# Editing a minibinder against a HEPN AbiU2-like protein

The binder covered a strand, its flanking loops and a nearby helix on the surface of a HEPN AbiU2-like domain-containing protein from Bacteria candidate phyla. All structures and binding effects described here were inferred by computation, not observed.

Target sequence: MTNNKFVRIYLNEILYQIQCAKDSFNSQDIDEFTRHHHFLIHCSNVYKILFPTITNKDNEKEKEIKENRNKFLKEYFNNYEKLLIDSSFMKIRNHLEHFNERLDKILIDCRGNVIDKNISIGGPLPIGGIPRDCFLRNIENGKFTLLGDECQIQKLWDSISKIENYIKNNPI

Starting binder, 66 residues: MDLELYLKRLEKALKRRFPKKQAEEMFSEFKKQVKTSEDLDEFLSKGGIFPFKGENYKITINEAQQ

A model of the two together, with the target as the first chain:
């Protein structure tokens, strides 16, 4: 198997996912909360390509494929991929992998009394209501929170932009 | 905050965060429920929660913004 052919395809898919992530904020047909969620999904896909996870369900062939991808991409990035991505990427992958369990927990803890989407505007503060622990999606002061976890949108954007620039500046 | 200013800010926030058709529907439904300053006071006293098409929206307003 040629190293450069596989690496080129992996890099093209990474670029495609980055473009999809950035384009999510321009989608006129969906709300801003959904735009953020789509952005996170595509960032997670970039992470999964860069950092394969070997699981106990992987057979030896699957494990070899993942190990080869990791080797090829580390060689291409000259081990700089870890400097281009902060820990927020790993958190997003883990968060999305456990999305259903996290949703289950919030619904149980809040007895179904949840806020689907929290909108922050200026003016008088509401009195009482549902606590932030029961917000499914929250946009407040430029911060997006999904199922209680703050998503570092700007850090993720900066990370995918650095990856994109590296790939564009180092064609193969 | 008077009702007119609140509605102006709400409309702007909805149009920013939602597609045009959905924002217009949400805003129209809100105005059916909140027609007077007394209605707004009641809405805020109950936690600022606005049900719309099976979802619960919380409208949070920050007094520190002047």
């Amino acid at each position: 198997m040629t190293n450069n052919k596989f690496v080129r395809i992996y890099l093209n898919e990474i670029l495609y996912q980055i473009q999809c992530a950035k384009d999510s904020f321009n989608s006129q047909d969906i709300d801003e909360f959904t735009r953020h969620h789509h952005f996170l999904i595509h960032c997670s896909n970039v992470y999964k390509i860069l950092f394969p996870t070997i699981t106990n369900k992987d057979n030896e062939k699957e494990k070899e494929i993942k190990e080869n991808r990791n080797k090829f991409l580390k060689e291409y990035f000259n081990n700089y991929e870890k400097l281009l991505i902060d820990s927020s990427f790993m958190k997003i992958r883990n968060h999305l992998e456990h999305f259903n369990e996290r949703l289950d927990k919030i619904l149980i803890d809040c007895r179904g009394n949840v806020i689907d989407k929290n909108i922050s505007i200026g003016g008088p503060l509401p009195i009482g209501g549902i606590p932030r622990d029961c917000f499914l999606r929250n946009i407040e002061n430029g911060k997006f929170t999904l199922l209680g976890d703050e998503c570092q949108i700007q850090k993720l954007w900066d990370s995918i932009s650095k990856i994109e620039n590296y790939i564009k500046n180092n064609p193969i | 905050m008077d009702l007119e200013l609140y509605l102006k800010r709400l409309e702007k926030a909805l149009k920013r965060r939602f597609p045009k058709k959905q924002a217009e529907e949400m805003f129209s439904e809100f105005k059916k429920q909140v027609k007077t300053s007394e209605d707004l006071d009641e809405f805020l006293s109950k936690g600022g929660i606005f049900p719309f098409k099976g979802e619960n929206y919380k409208i949070t307003i920050n007094e520190a913004q002047q």

The binder's second strand paired backbone to backbone with the target strand carrying K117, I119 and I121, while the end of its first helix and the following loop met target residues D29 to F33. Each variant was made from the best design so far, called the working design, and compared with it. Residues belong to the binder unless assigned to the target.

## Variant 1: A64D

When A64D was introduced, the predicted complex was tighter. Neither alanine nor aspartate at this loop position made a lasting target contact, and N56 lost its hydrogen bond to the backbone of target V114, so the contacts did not explain the gain. A64D entered the working design.

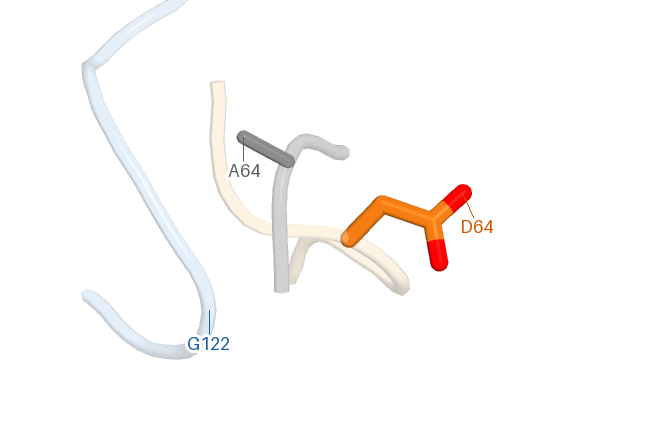
A64D near target G122, with the old side chain gray, the new one orange and target residues blue. These views use one predicted model apiece and draw its polar contacts as dashes; the text goes by what most predictions agree on, which may be fewer bonds.

## Variant 2: F18A, E55K and I61K

With F18A, E55K and I61K, predicted binding weakened. Alanine at loop position 18 only grazed target D31, whereas phenylalanine had rested against target D31 and I119. On the second strand, K55 gave up the salt bridge to target K117, and K61 reached target L125. The lost packing and charge pairing may both have mattered. The edits were dropped.

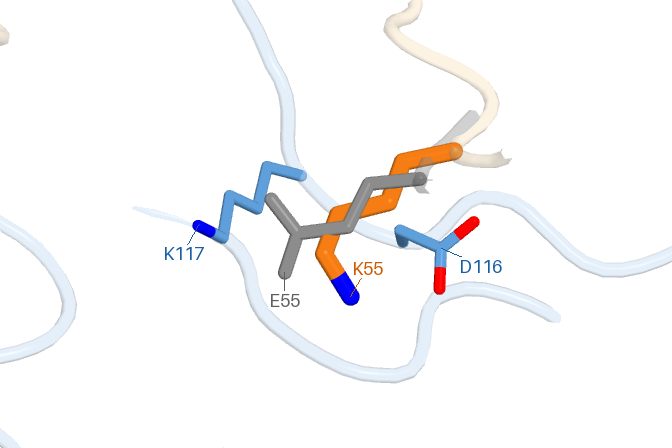
E55K beside target D116 and K117.

## Variant 3: R17H, F18Q and I49L

The predicted interface with R17H, F18Q and I49L was far worse than that of the working design. Previously, R17 had formed a salt bridge with target E32, F18 had lain against target D31 and I119, and I49, on the first strand, had met target I115 and I130. The variant could not be placed reliably, so its contacts were unknown, and it was discarded.

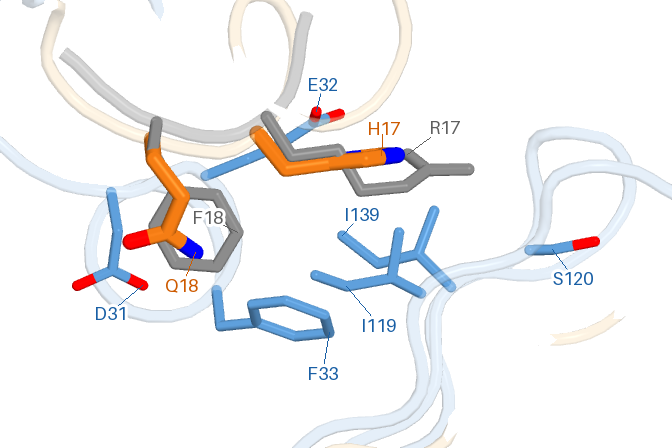
R17H and F18Q with target D31, E32, F33, I119 and I139.

## Variant 4: Y57N

The thing to know about Y57N is that it greatly weakened the modelled interaction. The tyrosine, on the second strand, had covered target K117 and I119, a surface that a small polar asparagine would probably shield poorly. No dependable bound arrangement emerged, and tyrosine stayed.

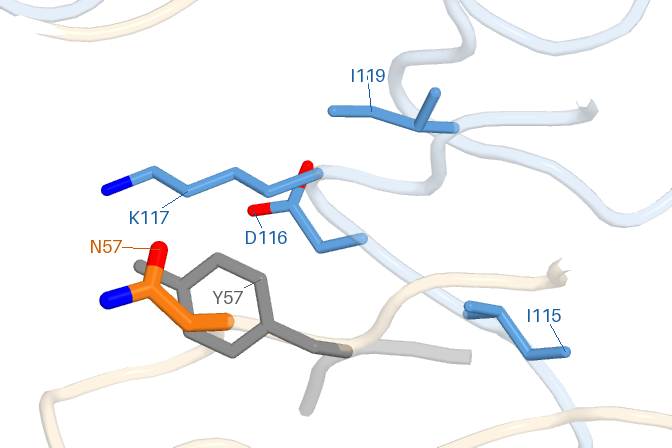
Y57N with target I115, D116, K117 and I119.

## Variant 5: Y6I, R17H and K58A

The predicted affinity of the Y6I, R17H and K58A variant came out far ahead. In the first helix, I6 settled against target I121, where tyrosine had made no persistent contact. H17 exchanged the salt bridge to target E32 for a hydrogen bond and stayed against target F33 and I139. A58 preserved the strand pairing and touched target I115 and N118, while T60 and N62 gained hydrogen bonds to target N118 and S120, respectively.

Better nonpolar packing and a less crowded strand could have helped, but no edit was isolated. All three were carried forward.

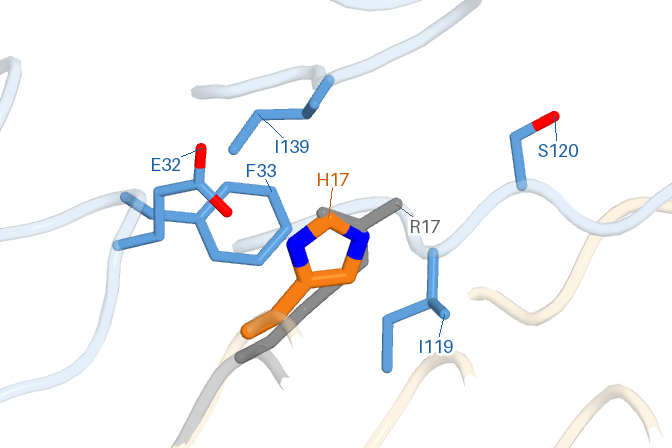
R17H with target E32, F33, I119 and I139.

## Variant 6: E55F

According to the prediction, E55F made the binder worse at holding the target. Phenylalanine still touched target D116 and removed the like-charge pairing with it, but could not form the salt bridge to target K117. That attraction apparently outweighed the repulsion, and glutamate was retained.

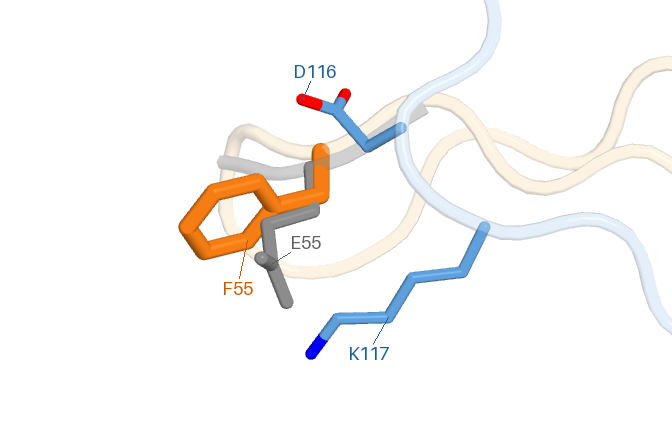
E55F beside target D116 and K117.

## Variant 7: F18W, I49A and N62F

When F18W, I49A and N62F were introduced, the predicted complex was much weaker. W18 kept the old contacts and added target K117, but A49 was too short to do more than brush target I115 and I130. F62 maintained the strand pairing while losing side-chain hydrogen bonds to target S120, R132 and E140. Either loss could have contributed, and the set was rejected.

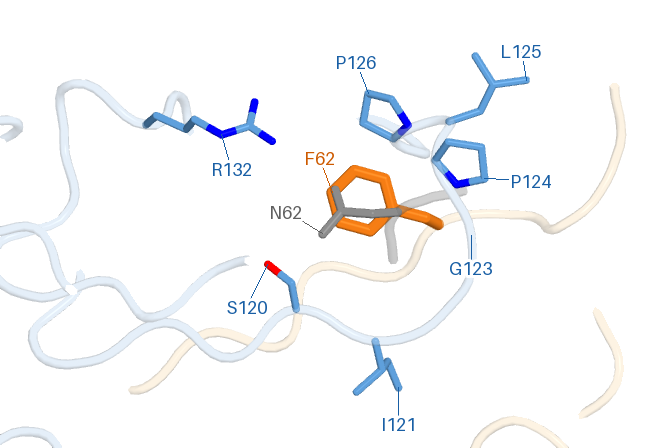
N62F with target S120, I121, G123 and R132.

## Variant 8: L10P, A13I and E55K

With L10P, A13I and E55K, predicted binding weakened sharply, and the binder's placement was uncertain. L10 and A13 had made only glancing contact near target I121. Proline may have disrupted their helix, while lysine could not replace the acidic partner of target K117. None of the edits was kept.

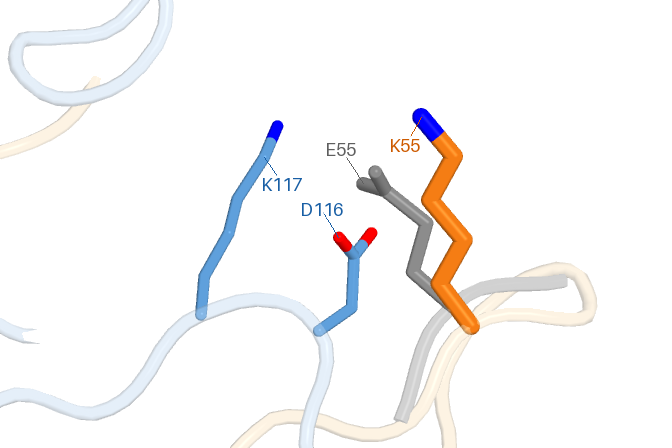
E55K with target D116 and K117.

## Variant 9: Y57N

The modelled interface for Y57N, now on the updated working design, was far worse. Asparagine hydrogen-bonded to the backbone of target K117 but lost contact with target I119. H17 also lost its backbone bond to target E32 and its contact with target F33. A new polar bond seemed a poor exchange for the aromatic ring, so Y57 remained.

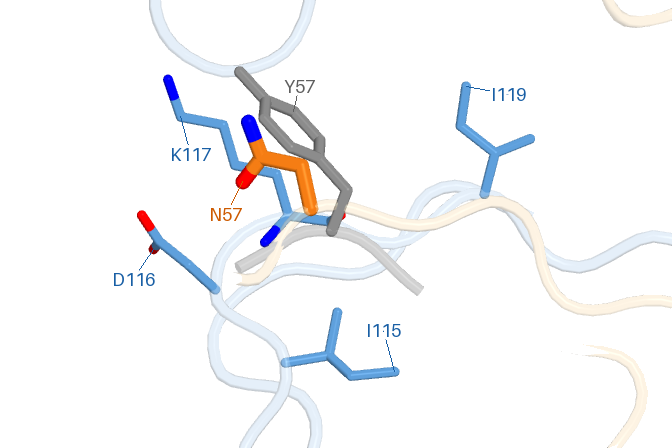
Y57N alongside target K117 and I119.

## Variant 10: I6V, R16Y and I61L

The notable thing about I6V, R16Y and I61L was a large drop in predicted binding. The shorter V6 scarcely reached target I121, and position 16 remained marginal to target E32. L61 still met target I121 but traded target G123 for I127. Next door, N62 lost its backbone pairing with target I121 and G123, suggesting a loosened strand end. The working design was unchanged.

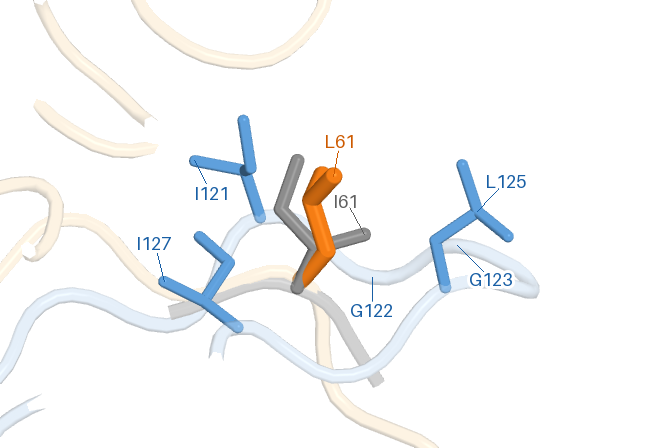
I61L with target I121, G123 and I127.

## Variant 11: Q65L

The predicted affinity of the Q65L variant came out about even. Glutamine in the terminal loop had hydrogen-bonded to target N141, whereas leucine found no stable contact. That bond seemed to contribute little in this design. The edit was not adopted.

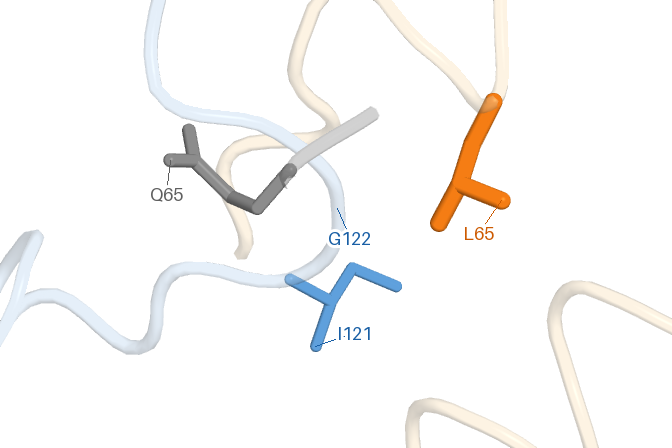
Q65L near target I121 and G122, with the old binder laid onto the new pose.

## Variant 12: P51R

According to the prediction, P51R left the binder less able to hold the target. Neither residue at this first-strand position engaged the target consistently. N62 lost its hydrogen bond to target R132, but the contacts did not reveal why. The variant was set aside.

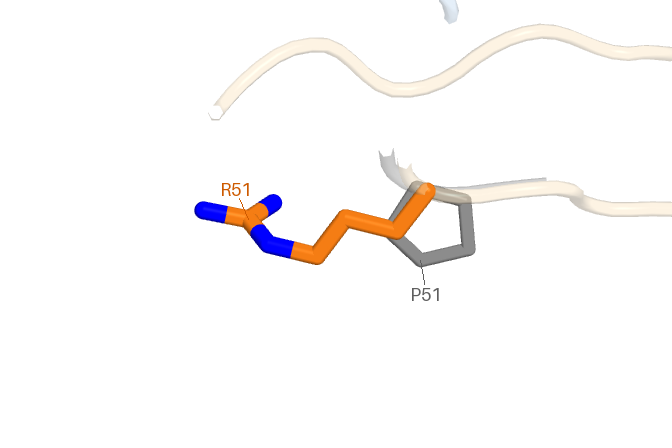
P51R, with no target residue close enough to be drawn.

## Variant 13: P51R, I59V and E63P

When P51R, I59V and E63P were introduced together, the predicted complex was tighter. R51 again made no lasting contact. V59 packed against target I121, which isoleucine had only skimmed, and P63 lay against target P126, as glutamate had. N62 lost hydrogen bonds to target S120, G123 and R132, while Q65 gained contacts with target S120, I121 and N141.

Because P51R alone had been unfavorable, the gain probably depended on one or both of its companions. All three entered the working design.

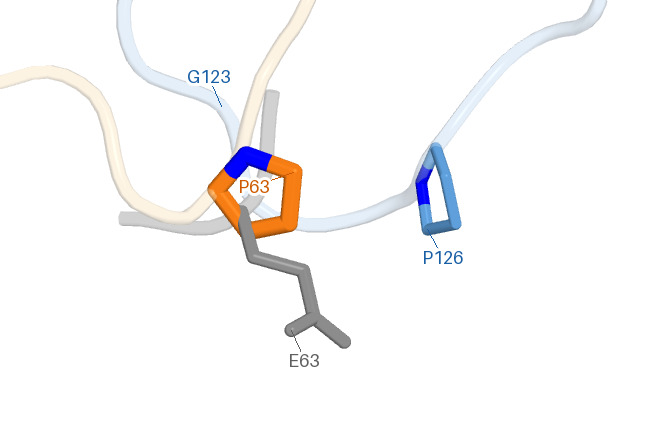
E63P with target G123 and P126.

## Variant 14: H17W, F18Y and N56K

With H17W, F18Y and N56K, predicted binding fell steeply, and no trustworthy pose was found. H17 and F18 had fitted against the target's D31 to F33 patch, which larger rings may have crowded. N56, on the second strand, had hydrogen-bonded to target V114 and D116. The causes could not be separated, and the edits were dropped.

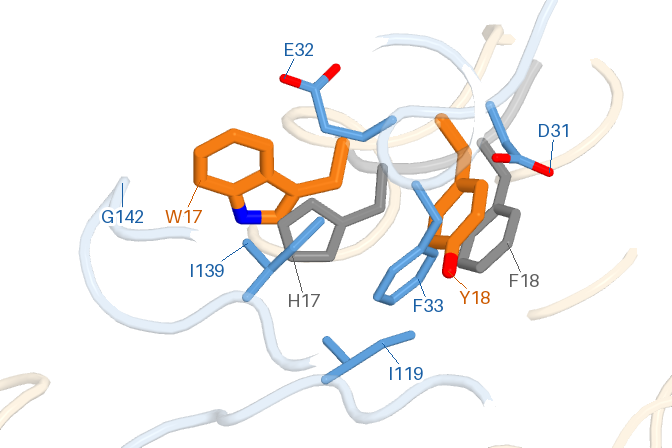
H17W and F18Y with target D31, E32, F33, I119 and I139.

## Variant 15: N62S, P63D and D64S

The predicted interface with N62S, P63D and D64S was much poorer. S62 lost the hydrogen bond to target E140, and its backbone pairing shifted from target I121 to G122 and G123. D63 no longer rested on target P126, and position 64 remained peripheral. Q65 also lost contacts, suggesting that the tail had rearranged. The variant was not kept.

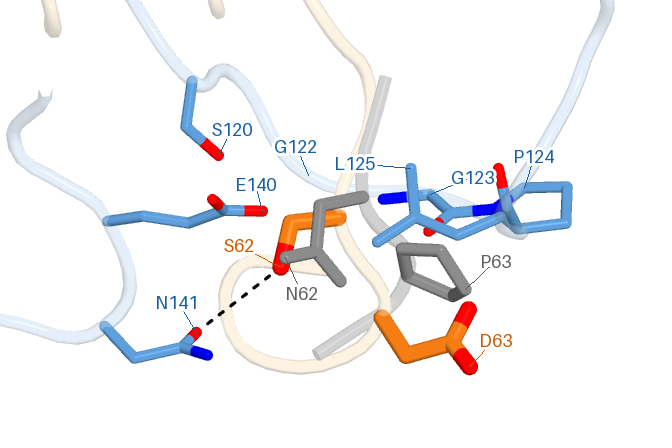
N62S and P63D with target G122, G123, L125 and E140.

## Variant 16: R9K, R16K and N62S

The main point about R9K, R16K and N62S was that they greatly weakened the computed interaction. In the first helix, K9 still touched target I121 but lost arginine's hydrogen bond to the backbone of target G122. K16, like R16, hardly met target E32. S62 again lacked the bond to target E140, and Q65 lost contacts. These conservative edits may have sacrificed necessary reach, and they were discarded.

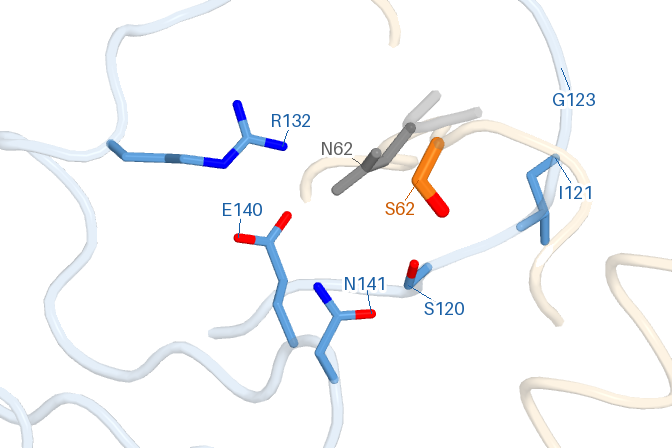
N62S with target S120, I121, G123 and E140.

## Variant 17: P63K

The predicted affinity of the P63K variant came out behind. Lysine still touched target P126, and N62 regained hydrogen bonds to target S120, G123 and R132, but Q65 lost contacts with target S120, I121 and N141. Proline's rigidity may have held the tail in a more favorable shape, and it was retained.

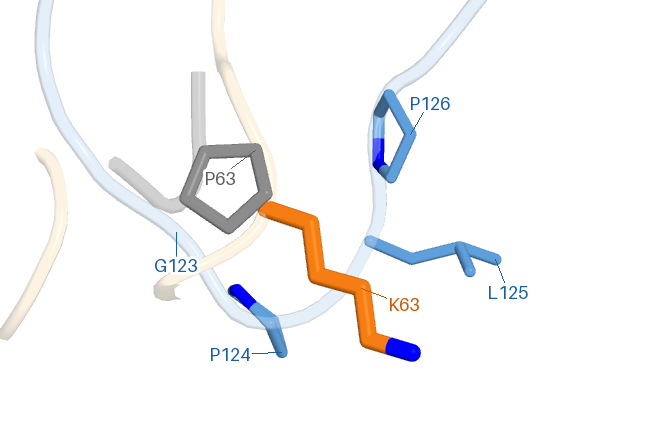
P63K with target G123, P124, L125 and P126.

## The final design

Variant 13 was the best overall, carrying Y6I, R17H, P51R, K58A, I59V, E63P and A64D. Its interface was modelled with confidence, and its predicted binding was far better than that of the starting binder.

Final sequence: MDLELILKRLEKALKRHFPKKQAEEMFSEFKKQVKTSEDLDEFLSKGGIFRFKGENYAVTINPDQQ

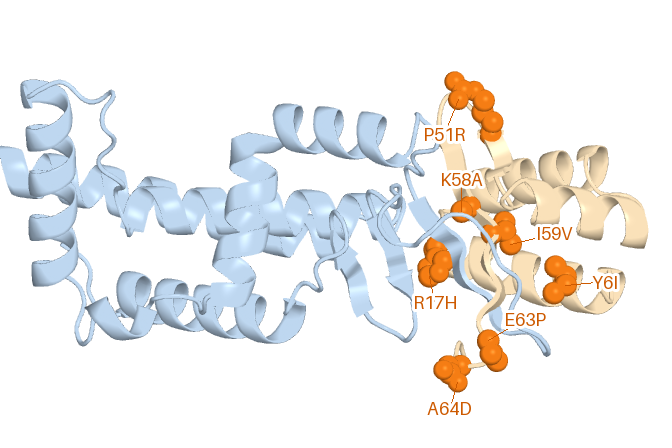
The final complex, with the target pale blue, the binder pale orange and side chains that differ from the start as orange spheres.

## What this target wants from a binder

The predictions favored a strand paired with target K117, I119 and I121, supported by nonpolar packing. Single edits gave the clearest preferences: an aromatic Y57 over target K117 and I119, an acidic E55 beside target K117, and proline rather than lysine at position 63, against target P126.

Evidence from combined edits was less direct. It favored a small A58, branched I6, V59 and I61 around target I121, I49 against target I115 and I130, and H17 and F18 at the target's E32 and F33. Hydrogen bonds from R9, N56 and N62 to target G122, V114 and E140, respectively, completed the preferred interface.

The predictions argued against a small polar residue at position 57 or losing the charge at position 55. More tentatively, they disfavored replacing F18, shortening I49, removing N62's amide or placing proline within the first helix.